# What does this DUF3227 domain-containing protein want from a nanobody?

The target is a DUF3227 domain-containing protein from a Candidatus Bathyarchaeota archaeon.

Target sequence: MKNKEFDEILLQVIEQSFAQIGRSMGKVVYHYLERDFSVSRKRIPMNTRTFSACLKAIFGEGTQVLIEMLIVEKLYAEIDTRLQTREDYNFSDYVKKARKIYITKK

Starting nanobody, numbered straight through from its first residue: QVQLQESGGGLVQAGGSLRLSCKASGITLSSYVMTWYRQAPGKERELVALINENGIIITVDSVKGRFTISRDNVQNTVYLEMNNLKPEDTAVYYCNAFDSRTRRKYWGQGTQVTVSS

A model of the two together, with the target as the first chain:
């Protein structure tokens, strides 16, 4: 199912992006996400705004946006799509657009 | 208009220390996420350390405890103090300024760090 496939791709890309910074970064982020925001790792694809809020709480806005753009760049590469950056898009907007592109591809 | 100038690279023996500098012009450093990246031959550019607008620091695991990023807003300069250097730290080190509002990135030219055994 393409929606489930996309969710798995997003989770893999998030994990890969965290691993670039540090081996334990994903575990730390997923711990606080579940403890303080009531979102398990597997539910991130349906809770991207909450994921952003968690990153902001841990790292501050500038770092949150930088990490999110690393994730977005890797996500769009993984689904074989050219990333067109937009100042009015937040993380959730990029993910939503990528999902739509992925599920409508042949 | 925006310029980042790295300096302080060189050849050093393993266990040694270097201090890299990144002097900025055309921007106010405290409004940007300032990052050091490095690129070894044949490898992708990788993040090393950052300091954001609020002074929050992230340092990657491979250099944690050995490298320290800092910022001097008067000199408009970011530093990377590198201690206990290892041959695997050999790379070109790049300074980057990231505007989280516009998503613009500005890069320096890079400075070579070579760590001999």
């Amino acid at each position: 199912m393409k929606n489930k496939e996309f969710d798995e791709i997003l989770l893999q890309v998030i994990e890969q992006s965290f691993a670039q910074i540090g081996r334990s970064m994903g575990k730390v982020v997923y711990h606080y996400l579940e403890r303080d925001f009531s979102v398990s790792r597997k539910r991130i694809p349906m809770n991207t705004r909450t994921f952003s809020a968690c990153l902001k709480a841990i790292f501050g806005e500038g770092t949150q946006v930088l990490i999110e753009m690393l994730i977005v760049e890797k996500l769009y590469a993984e689904i074989d799509t050219r990333l067109q950056t937009r100042e009015d898009y937040n993380f959730s907007d990029y993910v939503k657009k990528a999902r739509k592109i992925y599920i409508t591809k042949k | 208009q925006v310029q980042l100038q790295e300096s302080g690279g060189g050849l050093v023996q393993a266990g040694g220390s270097l201090r890299l500098s990144c002097k900025a012009s055309g921007i106010t450093l405290s409004s940007y996420v300032m990052t050091w990246y490095r690129q070894a031959p044949g490898k992708e550019r990788e993040l090393v350390a950052l300091i954001n607008e609020n002074g929050i620091i992230i340092t990657v695991d491979s250099v944690k405890g050995r490298f320290t990023i800092s910022r001097d807003n008067v000199q408009n300069t970011v530093y990377l103090e590198m201690n206990n250097l290892k041959p695997e730290d050999t790379a070109v080190y790049y300074c980057n300024a990231f505007d989280s509002r516009t998503r613009r990135k500005y890069w320096g030219q890079g400075t070579q760090v070579t760590v001999s055994s």

All structures here are computed, and every change in binding is a prediction, not a measurement.

## CDR2 beside Phe59

The first variant is I56S, in the nanobody's CDR2. It is predicted to be strongly advantageous. In the starting design, Ile56 only grazes the target's Phe59, and Ser56 has no lasting contact with the target at all. The lost contact can't explain the gain. Perhaps a small polar side chain simply suits this spot better than a greasy one that finds little to pack against. Ser56 is now part of the template.

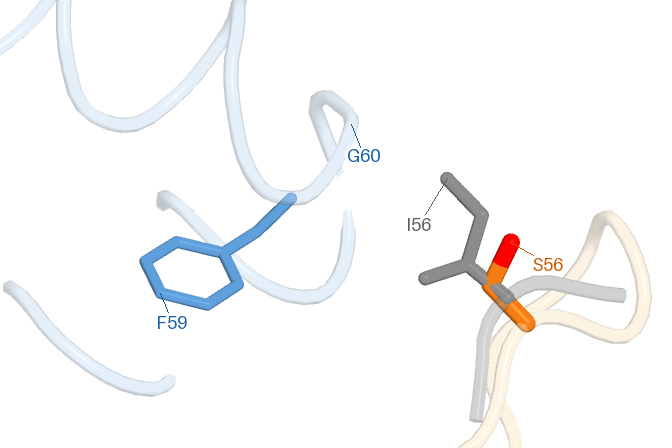
Close-up of I56S, with the old side chain in gray, the new one in orange and the target's Phe59 and Gly60 in blue. These views use one predicted model apiece and draw its polar contacts as dashes; some don't hold up in repeat predictions, and the text doesn't count them.

## CDR1, CDR2 and CDR3 along the Gly62–Met69 stretch

The next variant pairs V33I in CDR1 with T102D in CDR3. By the model, it is far less likely to bind, so the template stays as it is. Val33 packs against the target's Gly62 and Leu66, while Thr102 sits against Glu87. With both substitutions in place, the prediction no longer settles on a reliable way of docking. Asp102 would bring a negative charge towards Glu87, which may contribute, but the pair can't be separated here.

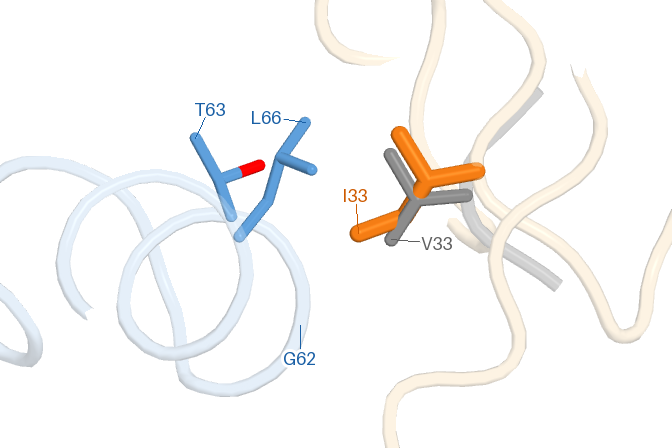
Close-up of V33I, with the target's Gly62, Thr63 and Leu66.

N52T + R103W changes CDR2 and CDR3 together. Predicted binding is much weaker, and the template is kept. Asn52 hydrogen-bonds to Thr63 and to the backbone of Phe59; Thr52 only packs on Thr63. Arg103 packs on Val65 and Met69 and hydrogen-bonds to the backbone of Tyr89. Trp103 spreads over Val65, Glu68, Met69, Val72, Thr85 and Tyr94, but loses that hydrogen bond. The likely lesson is that extra packing doesn't make up for the lost polar contacts, though the blame can't be divided between the two changes.

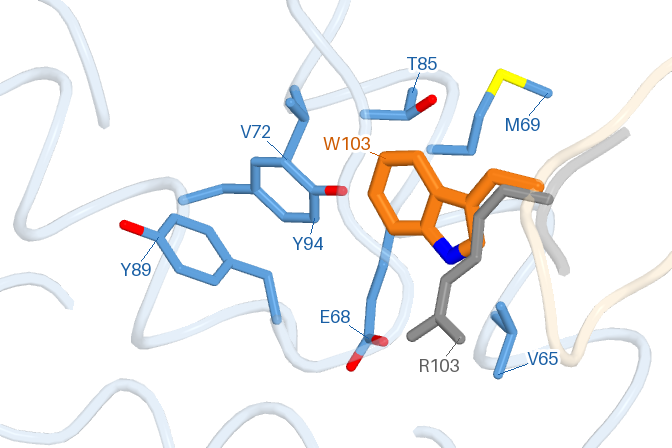
Close-up of R103W, with the target's Val65, Glu68, Met69, Val72, Thr85, Tyr89 and Tyr94.

D99N, in CDR3, is a single substitution that removes a negative charge. It is predicted to be damaging, and the template doesn't change. Neither Asp99 nor Asn99 has a lasting contact with the target. Nearby, Ser100 gains packing on Gly62 while Thr102 loses its contact with Glu87. These small shifts don't clearly account for the result.

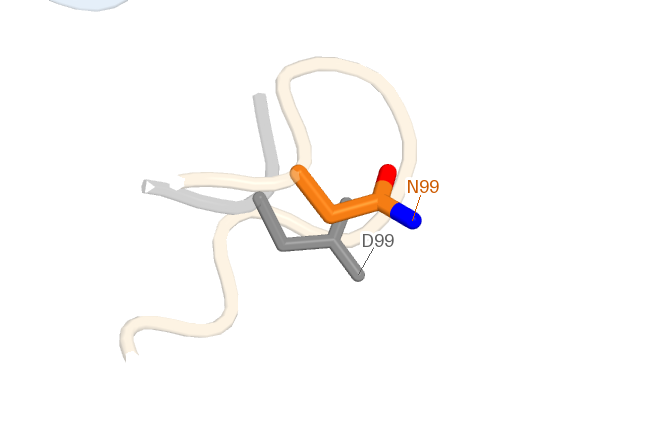
Close-up of D99N, where no target residue is close enough to be drawn.

## CDR2 polar contacts, CDR3 packing and the CDR1 floor

N52Q + I58S alters two CDR2 positions. The pair is predicted to be severely harmful, so neither substitution is carried forward. Gln52 keeps the hydrogen bond to the backbone of Phe59 but loses the one to Thr63. Ile58 packs on Phe59 and Thr63, whereas Ser58 holds on to neither. Elsewhere, Leu50 loses Leu66 and Asp61 loses its backbone-to-backbone hydrogen bond with Ile21, although Arg103 gains one to the backbone of Arg86. Losing the greasy side chain at 58 probably hurts, but its share is unknown.

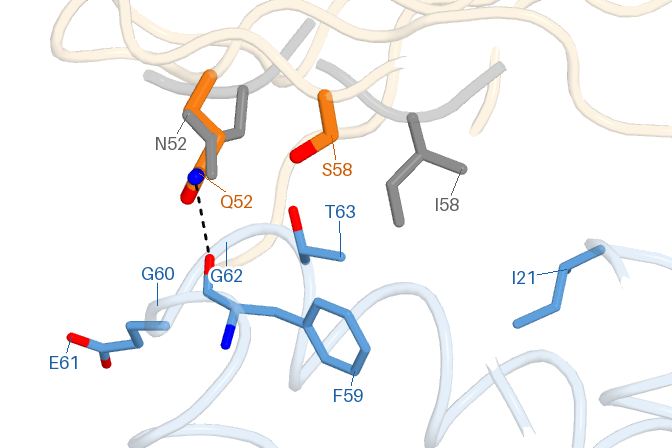
Close-up of N52Q + I58S, with the target's Ile21, Phe59, Gly60, Glu61, Gly62 and Thr63.

F98V tests a smaller hydrophobic residue in CDR3. The variant is far less likely to bind, by the model, and Phe98 remains. Phe98 packs on the target's Val65, Leu66 and Met69; Val98 makes only slight contact with the first two. Thr35 picks up packing on Leu66, and Arg103 trades its packing on Met69 for a salt bridge with Glu68. Val is probably too short to fill the space that Phe covers.

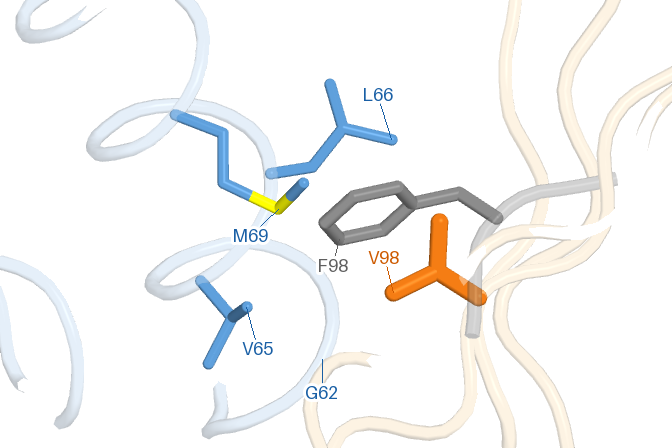
Close-up of F98V, with the target's Gly62, Val65, Leu66 and Met69.

V33Y puts a large aromatic residue in CDR1. Predicted binding is much weaker, leaving the template unchanged. Val33 is a compact residue resting on Gly62 and Leu66, and with Tyr33 the docking itself becomes uncertain. The added bulk is the likely problem, but without a trustworthy pose there are no new contacts to confirm it.

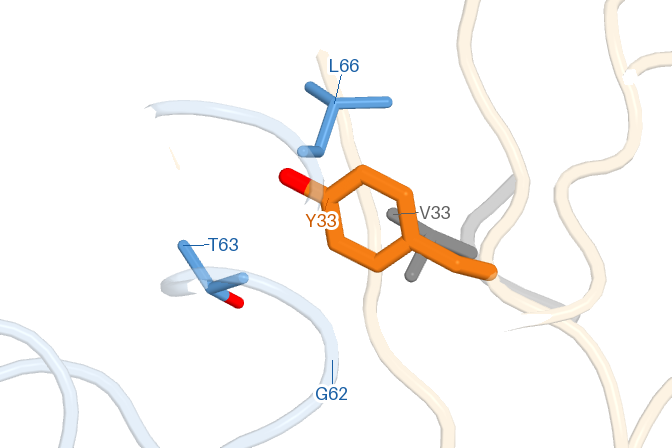
Close-up of V33Y, with the target's Gly62, Thr63 and Leu66.

N52T + S100A trims polar groups from CDR2 and CDR3. The result is predicted to be highly damaging, and the template stands. Before the change, Asn52 makes its hydrogen bonds to Thr63 and the Phe59 backbone, and Ser100 packs on Val65. Afterwards, no dependable arrangement is predicted. Thr52 may be unable to replace the Asn hydrogen bonds, but the effect of Ala100 can't be read separately.

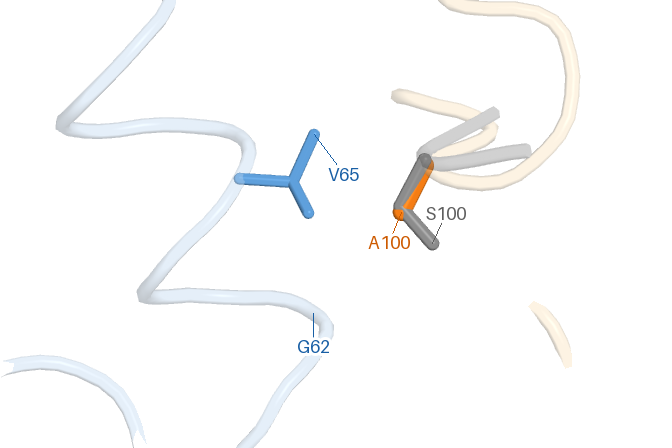
Close-up of S100A, with the target's Gly62 and Val65.

## Around Gly62, Val65 and Glu87

E53Q swaps a charged CDR2 side chain for a neutral one of similar size. It is predicted to be tolerated, with binding about the same, and Glu53 stays in the template. Both Glu53 and Gln53 make only faint contact with the target's Gly62, which probably explains why the charge matters so little.

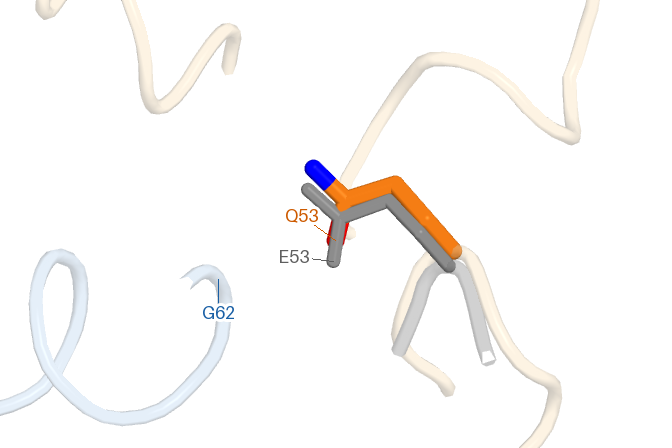
Close-up of E53Q, with the target's Gly62.

N52Y + F98W introduces two large aromatic residues, one in CDR2 and one in CDR3. By the model, this variant is far less likely to bind, and the template is retained. It puts at risk both the Asn52 hydrogen bonds and the Phe98 packing on Val65, Leu66 and Met69, and no convincing pose replaces them. Excess bulk is a reasonable suspicion, but it can't be pinned on either position.

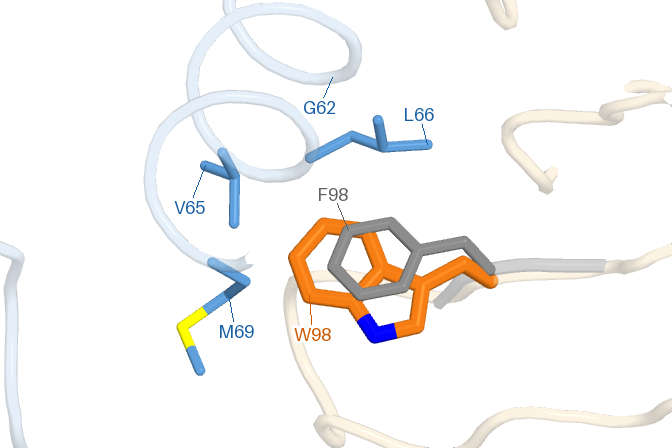
Close-up of F98W, laid onto the earlier design's pose, with the target's Gly62, Val65, Leu66 and Met69.

T102E lengthens a CDR3 side chain and makes it negative. The substitution is predicted to be very harmful, so Thr102 stays. Thr102 packs on Glu87, but Glu102 hardly meets it. Leu50 also loses Leu66, and Arg103 loses Met69. Repulsion between two negative side chains is the simplest explanation.

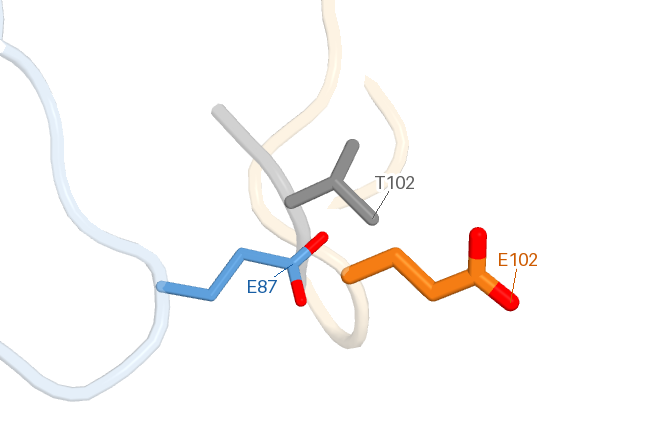
Close-up of T102E, with the target's Glu87.

F98L + D99N changes neighbouring CDR3 residues. Together they are predicted to be advantageous, and both enter the template. Leu98 still packs on Val65 and Leu66 but gives up Met69, while position 99 still has no lasting target contact. Leu may fit this greasy patch more comfortably than Phe. Since D99N alone was predicted to be damaging with Phe98 in place, Leu98 may be what helps, but it has not been tested by itself.

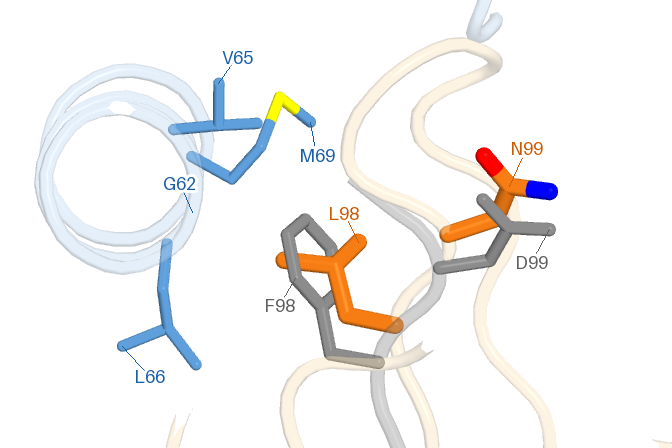
Close-up of F98L + D99N, with the target's Gly62, Val65, Leu66 and Met69.

V33T + S100R makes CDR1 more polar and adds a long, positive side chain to CDR3. Predicted binding is much weaker, and the template holds. Val33 had packed on Gly62 and Leu66, and Ser100 on Val65; now the docking is unclear. A polar Thr and a bulky, charged Arg both look poorly matched to greasy neighbours, but their effects remain entangled.

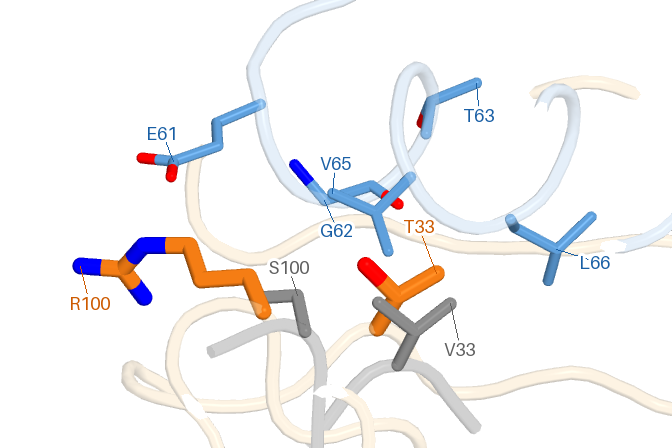
Close-up of V33T + S100R, with the target's Glu61, Gly62, Thr63, Val65 and Leu66.

T102K places a positive charge near the target's Glu87. It is predicted to be harmless but no real improvement, so the template keeps Thr102. Lys102 packs on Glu87 as Thr102 does, and no salt bridge appears. That may be why the opposite charge brings no clear benefit.

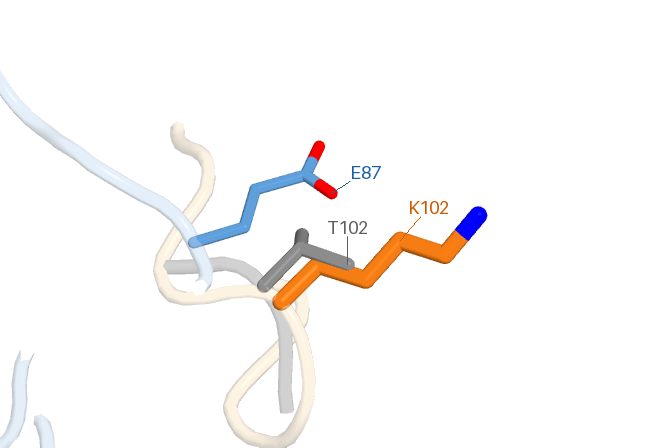
Close-up of T102K, with the target's Glu87.

## CDR2 at Phe59, then CDR1 and CDR3 at Leu66 and Glu73

I58Y + S100A pairs a larger CDR2 side chain with a smaller CDR3 one. The variant is far less likely to bind, by the model, and isn't adopted. Ile58 packs on Phe59 and Thr63, and Ser100 on Val65, but the altered nanobody has no clear predicted placement. Tyr58 may be too large for the space Ile occupies, though Ala100 could also contribute.

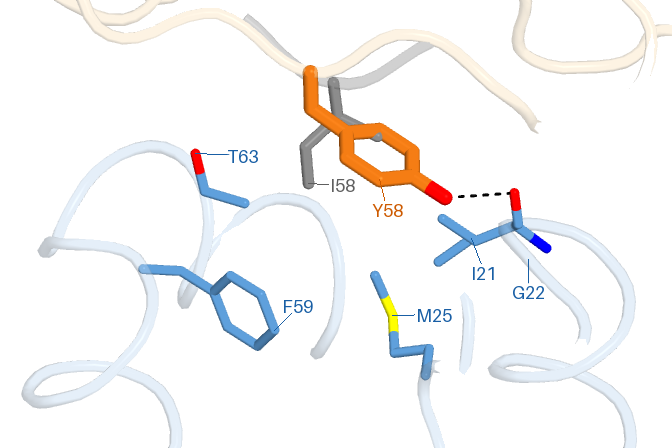
Close-up of I58Y, with the target's Ile21, Gly22, Met25, Phe59 and Thr63.

T35V + K105Q removes a polar group from CDR1 and a positive charge from CDR3. Predicted binding is stronger, and both substitutions join the template. Val35 keeps the packing on Leu66 that Thr35 had. Lys105 gives up its salt bridge with Glu73, and Gln105 makes only marginal contact there. A greasier residue facing Leu66 may outweigh that loss, but the two effects aren't separated.

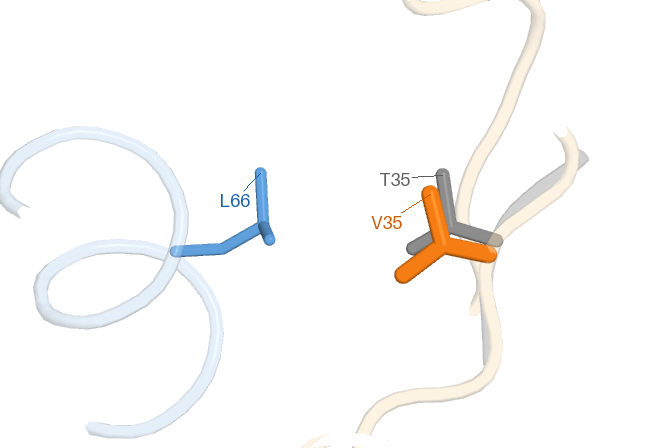
Close-up of T35V, with the target's Leu66.

This last template is the best design overall, and its predicted binding is far stronger than the starting nanobody's. It carries T35V, I56S, F98L, D99N and K105Q.

Final nanobody: QVQLQESGGGLVQAGGSLRLSCKASGITLSSYVMVWYRQAPGKERELVALINENGSIITVDSVKGRFTISRDNVQNTVYLEMNNLKPEDTAVYYCNALNSRTRRQYWGQGTQVTVSS

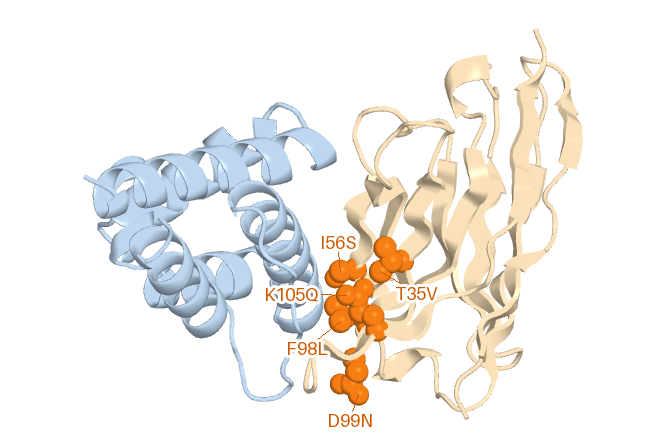
The whole final complex, with the target in pale blue, the nanobody in pale orange and the side chains that differ from the start as orange spheres.

## What this target wants from a binder

The predictions favor compact, greasy side chains against the target's central patch. Val33 and Val35 meet Leu66, and Leu98 covers Val65 and Leu66. At 33, Tyr alone is predicted to be damaging, and Ile and Thr fare badly in pairs. At 98, Val appears too small, while Trp fails only in company.

In CDR2, Ile58 packs on Phe59 and Thr63, and Asn52 hydrogen-bonds to Thr63. Every replacement tried at either position is predicted to be harmful, but always alongside another change, so keeping both is prudent rather than proven. The same caution applies to Ser100 on Val65 and to Arg103, which reaches the backbone of Tyr89.

Near Glu87, avoid negative charge: Glu102 is predicted to be damaging, whereas Thr102 and Lys102 are about equal. Arg104 forms a salt bridge with Glu87 in the final model. Framework residues Leu47 and Val60 pack on Ile21, and Asp61 hydrogen-bonds to Ile21 and Arg23; none of these three was varied.

Finally, contacts don't tell the whole story. Ser56 is predicted to help without touching the target, and Asn99 is harmful beside Phe98 yet part of a helpful pair with Leu98.